Antibody Fv variants against 2-iminobutanoate/2-iminopropanoate deaminase

A lysine projects from a surface loop of the target, a bilaterian 2-iminobutanoate/2-iminopropanoate deaminase, and meets aspartates on the light chain of the starting Fv. Nearby loops present a largely hydrophobic surface to the heavy chain. All structures and outcomes here come from comparing computed models, and none is measured.

Target sequence: MSSLVRKVISTAKAPAAIGPYSQAVQVDRTVYVSGQVGLDPSSGKLVPGGVVEETKQALTNMGEILKAAGCDFTNVVKTTVLLADMNDFTTVNEIYKQYFKSNFPARAAYQVAALPLGSRVEIEAIAVQGPLSIATL

Starting Fv: VH: EVTLKESGPALVKPTQTLTLTCTFSGFSPNEMYLGDGWIRQPPGKALEWLANINYFDDKYYNPSLKNRLTISKDTSKNQVVLTMTNMDPVDTATYYCARSSFAGISVWGQGTMVTVSS VL: DIQMTQSPSSLSASVGDRVTITCLASEDITDYLAWYQQKPGKAPKLLIYAADDLQSGVPSRFSGSGSGTDYTLTISSLQPEDFATYYCQQLKSKPVTFGGGTKVEIK

In silico complex, binder last:
């Protein structure tokens, strides 16, 4: 039985890890992307504009990490959407659809007691490096 | 908006310990992803990173100076303090405090010139 | 430690000239690179982060490019206020390190 290679994924274009975690970790073709909040990677601050702008920035940050792993949003097979307030879900979902357009990932979405920096949203993902064929029927 | 100001002695004798204080104004509670630290520049020479301290009190030092440097943070006074032991004339430089992210140093103090001589 | 080799160490140029400054890292720094401008007697000012992203308030004549170990700062049309010393910095690993600087002088 051969060992699998564990690879740390990082990019300067997304918020750096500030604790005991990585932006993403790859094992074989599977990429585990850390939860992303609406943090501007240059300033280290939450973007202004509430849940709308935070969701856009969180997904932008995820996109940069996916790109560093040789992936894009079409490689994402699982997401978890963490909300500060479940009343924001419809708003978050409308933005989410701008990034995940077809062959949608499996998804969990739920409200939590608190998010880092007082964030309104956090999104984590699992991706599989391509090419991926779409099964018919 | 954050501003930074260095304070400390302008003149230090060889072998003495230098203590520099950086005072922050406009400190934001959403600053978890930023670090505070010190950079120096000898006259006419390049910039040299000295030390950094992050929100979680993790401390990082330039290995070439590690045994001489101590950095600490006093959040009640909005201050970051650098201590550098066994000063030598080659340590004569402008010392800057700085606020940084993983992307770079977006806020610098004006700098304070420290001369090490007898 | 990651060493940053910056070139040239100095250059002379006229207003309107295109200026190119390079930095070579001793190992792959994966776009963890910043560029700074420093005028005499002043603290450095951040120009470019993440290799090619322009800091807010910086004129569009400044641009960054490159990848891996090779990075470039370009000033497309030099202005009188651009005569300064420029530094690159890698932020891939600690200790974070600066290039030796490039002094841009009036011709």

Numbering is sequential along each chain. Binder residues are called heavy or light, and each round edits the best design so far.

1. Light Tyr49Leu replaces a framework tyrosine that rests against target Ser42. Predicted binding worsens, and the edit is dropped. The variant cannot be placed reliably on the target, but leucine plausibly suits this polar spot less well than a flat ring bearing a hydroxyl.

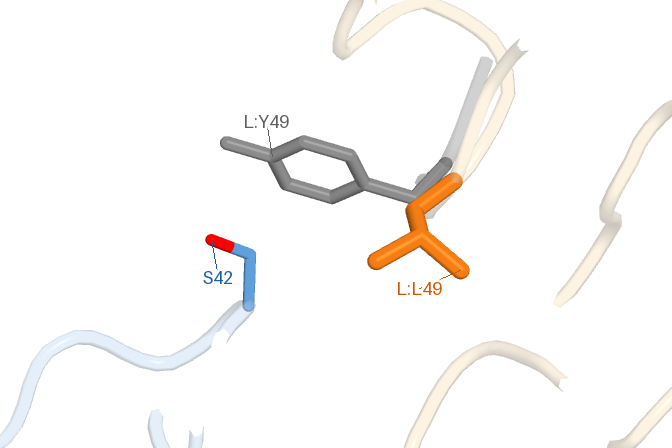
Light Tyr49Leu beside target Ser42, with the old side chain in gray, the new one in orange and the target in blue. Only one of the repeated predictions is pictured each time, with dashes for its possible hydrogen bonds; the discussion ignores those that don't recur across predictions.

2. Light Asp52Glu lengthens a CDR-L2 side chain that forms a salt bridge with target Lys13. Relative to the best design so far, the edit makes the modelled interaction much weaker, and it is discarded. No dependable pose emerges. Since the charge is unchanged, the exact placement of the carboxylate probably matters.

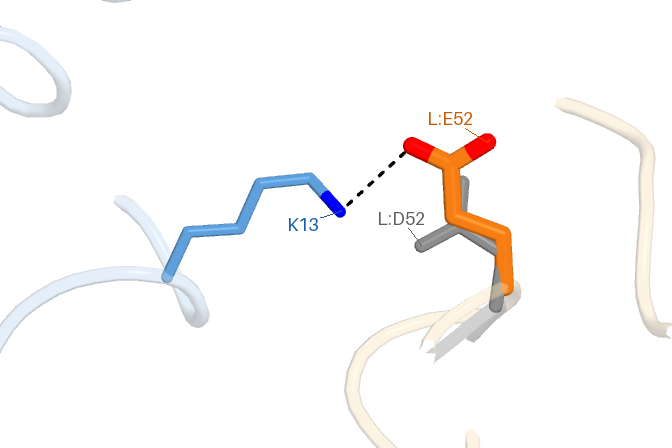
Light Asp52Glu with target Lys13.

3. Heavy Leu34Ser, light Thr30Leu and light Asp52Trp come together. The old residues respectively lie against target Gly44, graze target Ala12 and pair with target Lys13. Predicted affinity decreases sharply, and none is kept. The new contacts are uncertain. Trading a salt bridge for a bulky ring is a likely cost, although the other edits may contribute.

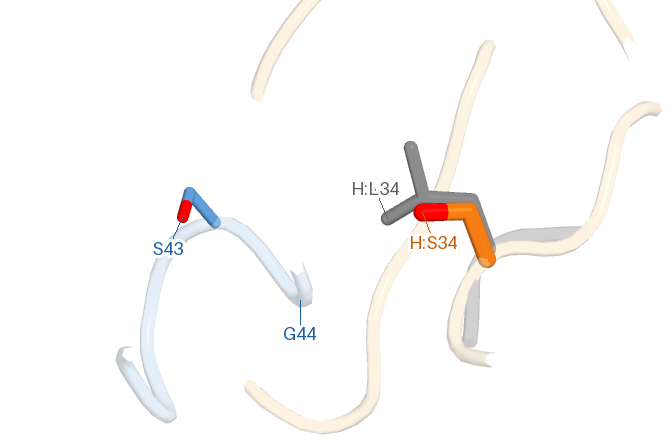
Heavy Leu34Ser with target Ser43 and Gly44.

4. Light Asp31Arg reverses the charge of a CDR-L1 residue that only brushes target Ala12. Computed binding deteriorates greatly, so the aspartate stays. The model settles on no clear arrangement. Negative charge here may help to accommodate nearby target Lys13, which arginine would repel.

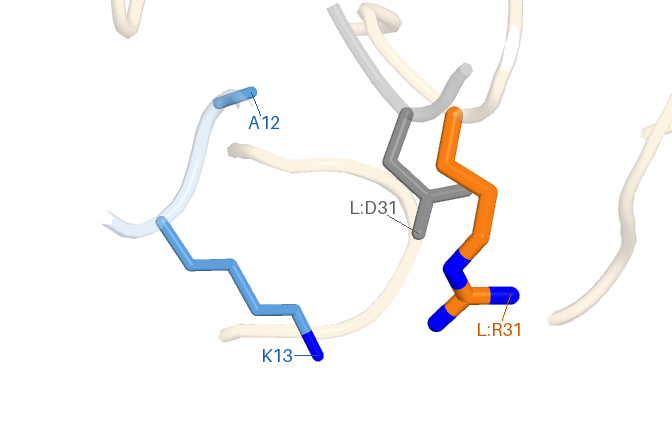
Light Asp31Arg with target Ala12 and Lys13.

5. Light Asp31Arg, beside target Ala12, is now joined by light Tyr32Phe and Tyr49Val. Light Tyr32 covers target Thr11 and Ala12 and hydrogen-bonds to the Thr11 backbone, while light Tyr49 meets target Ser42. The predicted effect on binding is a large reduction, and the set is dropped. No reliable pose is available. Phenylalanine lacks the hydrogen-bonding hydroxyl, but the arginine alone could account for the loss.

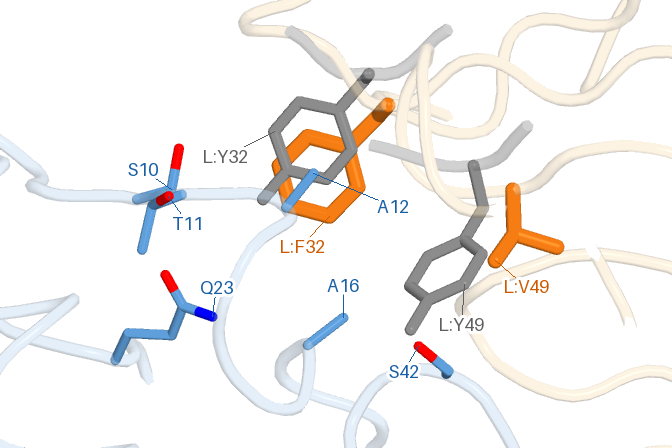
Light Tyr32Phe and Tyr49Val with target Ser10, Thr11, Ala12 and Ser42.

6. The edits are heavy Met32Trp, Ser101Thr and Phe102Val. The methionine contacts target Ile18 and Leu117, the serine skims target Pro41 and Ser42, and the phenylalanine sits against target Ala14, Pro15, Ala16 and Pro41. In predicted binding, this is a long step backward, and the starting design remains. With the complex poorly defined, crowding by tryptophan and awkward branched side chains in CDR-H3 are only possible explanations.

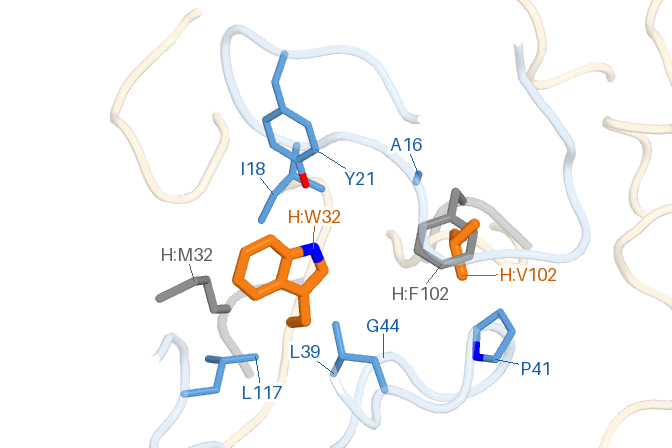
Heavy Phe102Val and Met32Trp with target Ala16, Ile18, Pro41 and Leu117.

7. Heavy Ser101Arg alone changes the serine at the edge of target Pro41 and Ser42. Binding is predicted to worsen, and the edit is left behind. The arginine's contacts cannot be assigned, but a positive charge may be poorly accommodated against these uncharged residues.

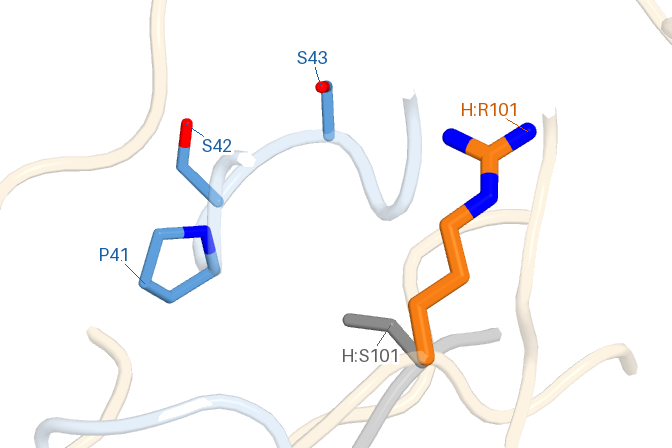
Heavy Ser101Arg with target Pro41, Ser42 and Ser43.

8. Heavy Met32Leu and Gly35Tyr accompany light Asp53Glu. The methionine lies on target Ile18 and Leu117, the glycine has no steady contact, and the aspartate forms a salt bridge with target Lys13. The edits make the modelled interaction stronger, and all are carried forward. Leucine and glutamate keep their predecessors' partners and heavy Tyr35 reaches target Ile18, although light Ala50 loses its backbone hydrogen bond to target Lys13. Fuller burial of the hydrophobic isoleucine may explain the gain, but this round isolates no edit.

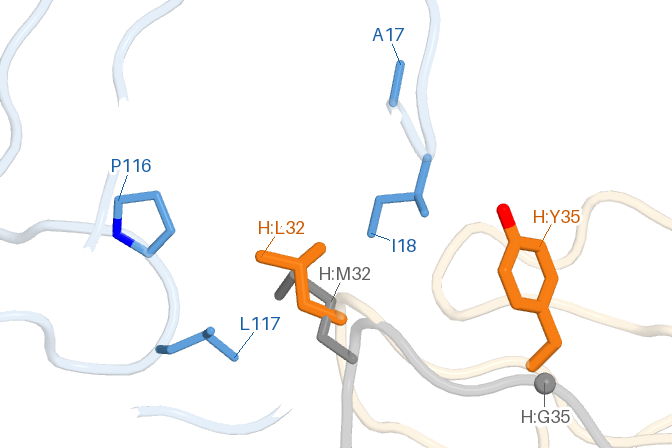
Heavy Met32Leu and Gly35Tyr with target Ile18, Pro116 and Leu117.

9. Heavy Phe102Thr is combined with light Asp31Val and Tyr32Gln. The phenylalanine contacts target Ala14 to Ala16 and Pro41, and the aspartate grazes target Ala12. The tyrosine covers target Thr11 and Ala12, hydrogen-bonding to Ser10 and the Thr11 backbone. Expected affinity decreases steeply against the round 8 design, which is retained. The pose is uncertain, and losing either aromatic ring or the negative charge could be responsible.

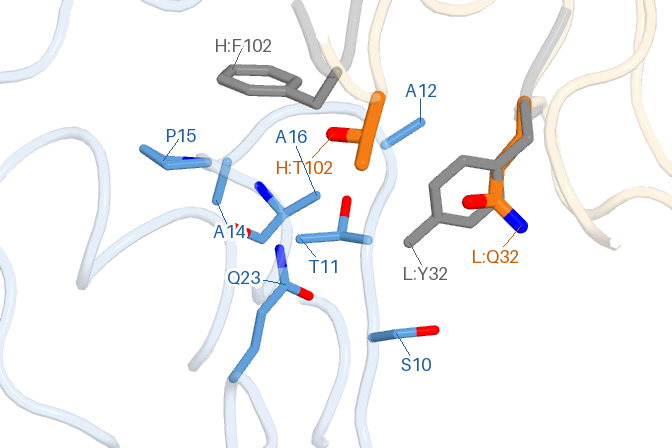
Heavy Phe102Thr and light Tyr32Gln, laid onto the earlier design's pose, with target Ser10 to Ala12 and Ala14 to Ala16.

10. Heavy Ser101Tyr and Phe102Gly come with light Val96Trp. The serine just reaches target Pro41, the phenylalanine lies on target Ala14 to Ala16 and Pro41, and the valine makes no lasting contact. Computed binding remains comparable, so the edits are not adopted. Heavy Tyr101 rests on target Ser43 and Gly44 and hydrogen-bonds to the Ser43 backbone. Heavy Gly102 merely brushes target Ala16, and light Trp96 finds no steady partner. Heavy Asn54 takes over target Ile18 from heavy Tyr33, while heavy Phe56 gains target Gly19 and Pro20. These additions may offset the lost ring.

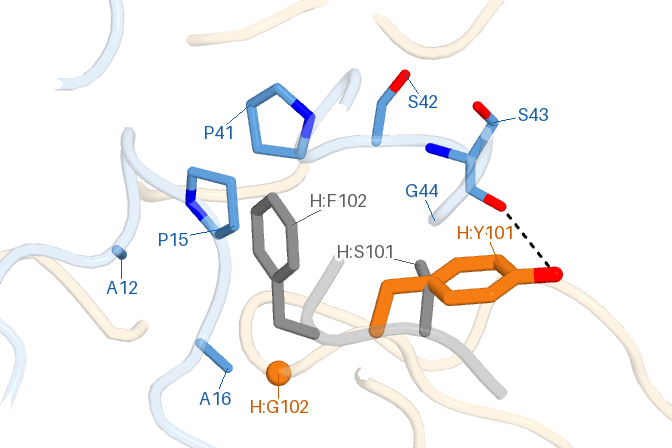
Heavy Ser101Tyr and Phe102Gly with target Pro15, Ala16 and Pro41 to Gly44.

11. Light Glu53Asp returns a salt-bridge partner of target Lys13 to its starting identity. The predicted effect on binding is neutral, and glutamate stays. Aspartate keeps the bridge, and light Ala50 regains its backbone hydrogen bond to the lysine. Either acid seems to serve, which suggests that the gain in round 8 comes from the heavy chain.

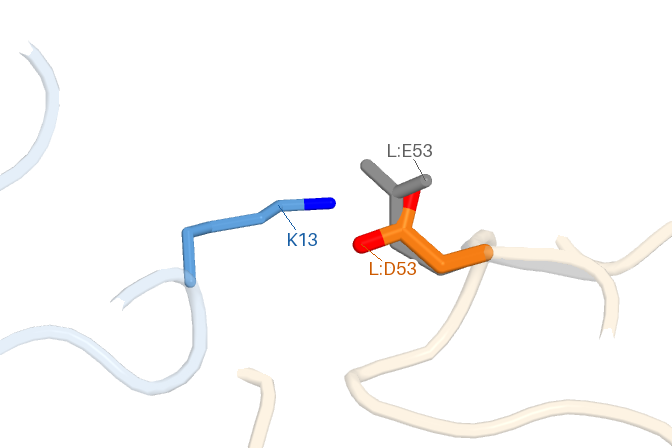
Light Glu53Asp with target Lys13.

12. Heavy Tyr33Phe and Phe56Tyr join light Asp52Thr. The old tyrosine contacts target Ile18, Leu39 and Leu117, the old phenylalanine skims target Ile18, and the aspartate pairs with target Lys13. In modelled binding, this is a large step backward, and nothing is kept. No trustworthy pose results. Threonine cannot form the salt bridge, a likely cost given round 2, though the heavy edits may share responsibility.

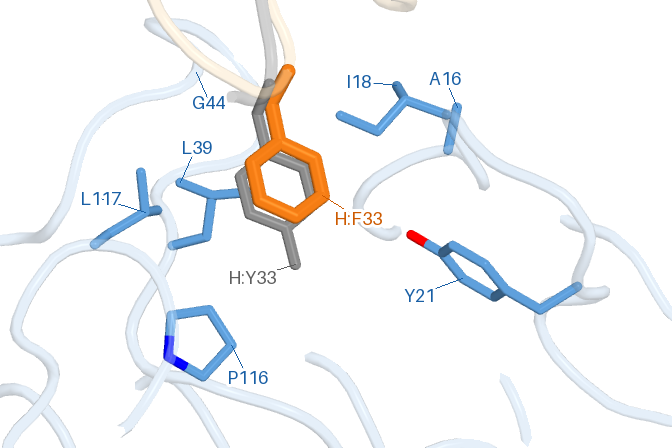
Heavy Tyr33Phe with target Ile18, Leu39, Pro116 and Leu117.

13. Heavy Leu34His and Phe102Gly come with light Val96Tyr. The leucine only grazes target Ser43 to Lys45, the phenylalanine covers target Ala14 to Ala16 and Pro41, and the valine has no steady contact. Predicted binding improves greatly, making this the best design so far. Heavy His34 hydrogen-bonds to the backbone of target Ser43 and lies against Gly44. Heavy Gly102 skims target Ala16 and Ile18, and light Tyr96 has no stable target contact. Heavy Tyr33 exchanges target Ile18 for Pro116, while heavy Asn54 and Phe56 gain target Ile18 and Gly19 respectively. Histidine may satisfy an exposed backbone group while glycine lets the heavy chain resettle, but their shares cannot be separated.

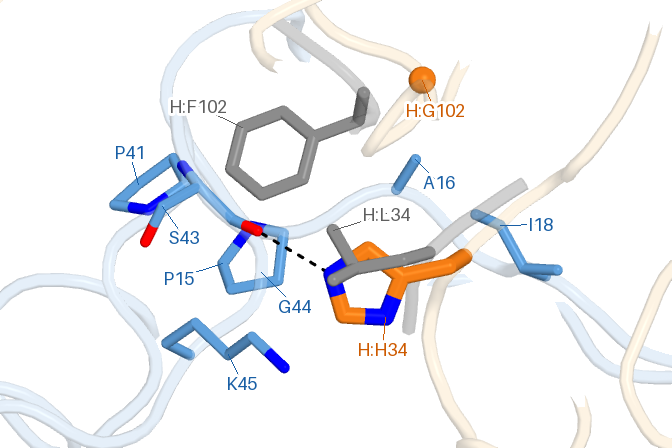
Heavy Phe102Gly and Leu34His with target Ala16, Ile18, Pro41, Ser43 and Gly44.

14. Heavy Tyr35Arg, light Tyr32Glu and light Tyr49Phe replace tyrosines that engage target Ile18, Ser10 to Ala12, and Ser42 respectively. Relative to the round 13 design, they make the computed interaction far weaker and are discarded. The new contacts are unresolved. Charged side chains probably substitute poorly for rings lying on isoleucine and alanine, and the missing hydroxyl at light 49 may also count.

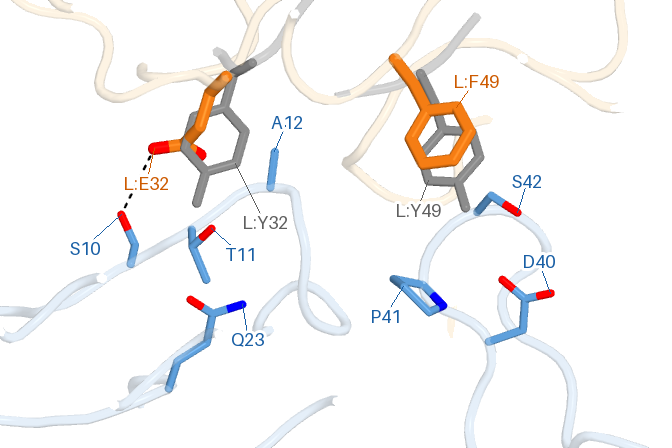
Light Tyr32Glu and Tyr49Phe with target Ser10, Thr11, Ala12 and Ser42.

15. Heavy Leu32Tyr accompanies light Asp31Tyr and Tyr32Trp. The leucine rests on target Pro116, the aspartate brushes target Ala12, and light Tyr32 covers target Thr11 and Ala12 while bonding to Ser10 and the Thr11 backbone. Predicted affinity decreases greatly, and the set is dropped. Heavy Tyr32 meets target Leu117 instead, and light Tyr31 still only brushes Ala12. Light Trp32 keeps most contacts and adds target Ala16, but lacks the backbone bond. Heavy Tyr33 loses target Pro116, and light Gln55 loses a hydrogen bond to target Ser42. The larger rings may displace the interface, and the lost negative charge may add to the cost.

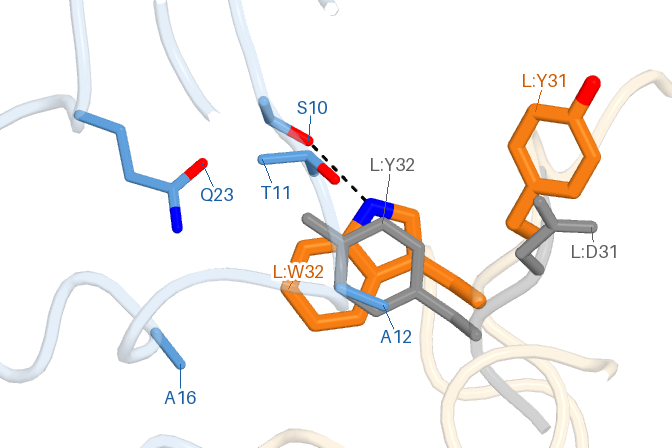
Light Tyr32Trp and Asp31Tyr with target Ser10, Thr11, Ala12 and Ala16.

16. The edits are heavy Tyr33Phe, Tyr35Phe and Phe56Val. Heavy Tyr33 contacts target Val37, Leu39, Pro116 and Leu117, heavy Tyr35 meets target Ile18, and heavy Phe56 covers target Gly19 and Pro20. Modelled binding deteriorates, and none is retained. The new phenylalanines keep every partner except target Val37, whereas the valine has no steady contact. Heavy Tyr55 now touches target Ile18 and hydrogen-bonds to its backbone, apparently without compensating for the lost ring or hydroxyls.

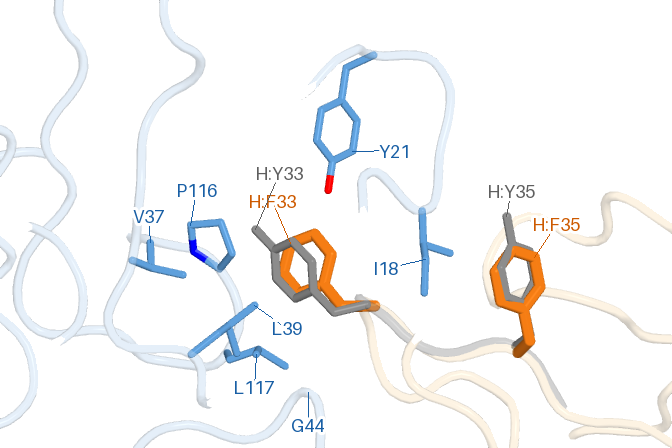
Heavy Tyr33Phe and Tyr35Phe with target Ile18, Val37, Leu39, Pro116 and Leu117.

17. Heavy Tyr35Trp enlarges the ring lying against target Ile18. Judged against the best design so far, the predicted effect on binding is an improvement, and the edit is kept. Tryptophan only grazes the isoleucine, and heavy Ser101 loses its packing against target Ser43, so the contacts do not explain the gain.

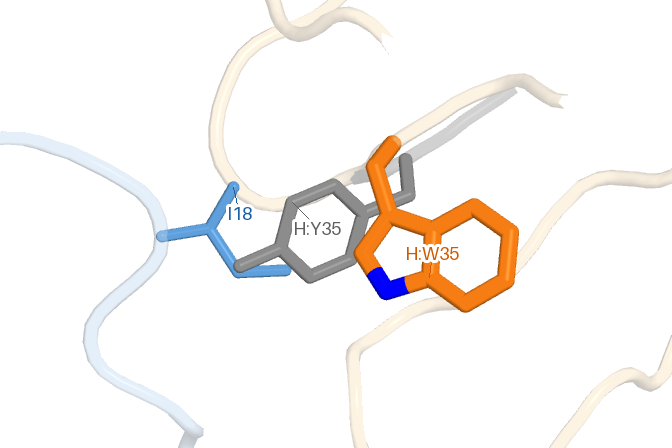
Heavy Tyr35Trp with target Ile18.

The round 17 design is the best overall, with a confidently modelled interface and far better predicted binding than the start. It carries heavy Met32Leu, Leu34His, Gly35Trp and Phe102Gly, together with light Asp53Glu and Val96Tyr.

Final Fv: VH: EVTLKESGPALVKPTQTLTLTCTFSGFSPNELYHWDGWIRQPPGKALEWLANINYFDDKYYNPSLKNRLTISKDTSKNQVVLTMTNMDPVDTATYYCARSSGAGISVWGQGTMVTVSS VL: DIQMTQSPSSLSASVGDRVTITCLASEDITDYLAWYQQKPGKAPKLLIYAADELQSGVPSRFSGSGSGTDYTLTISSLQPEDFATYYCQQLKSKPYTFGGGTKVEIK

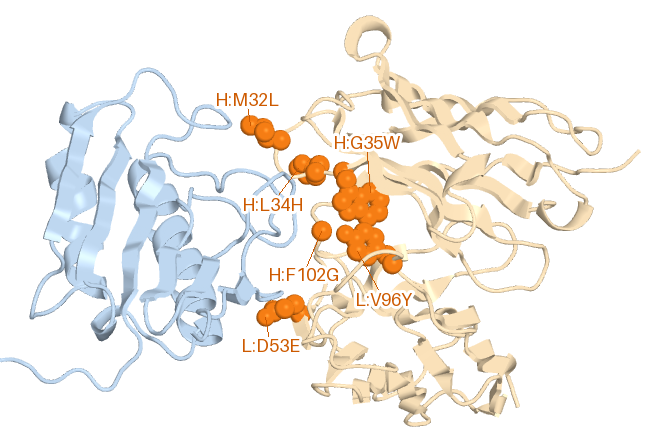
The whole final complex, with the target in pale blue, the binder in pale orange and side chains that differ from the start as orange spheres.

On the light chain, the predictions favor an acidic setting for target Lys13: aspartate at 31 and 52, and either aspartate or glutamate at 53. They also favor light Tyr49 against target Ser42, and light Tyr32 bonding to target Ser10 and the Thr11 backbone, although light 32 is never varied alone.

On the heavy chain, they favor Leu32 and Tyr33 over the hydrophobic patch of target Leu39, Pro116 and Leu117, with Asn54 against target Ile18 and Phe56 over target Gly19 and Pro20. Heavy His34 and Ser101 supply polar partners for the target backbone from Pro41 to Ser43. Tryptophan is preferred to tyrosine at heavy 35 on the evidence of a single edit, whereas heavy His34, heavy Gly102 and light Tyr96 are supported only as a group.

The clearest things to avoid, according to the predictions, are arginine at light 31 or heavy 101, leucine at light 49, and even a conservative replacement of light Asp52. Large rings at heavy 32, phenylalanine at heavy 33, and valine or threonine at heavy 102 appear only in combinations with weaker predicted binding, so they warrant caution on less direct evidence.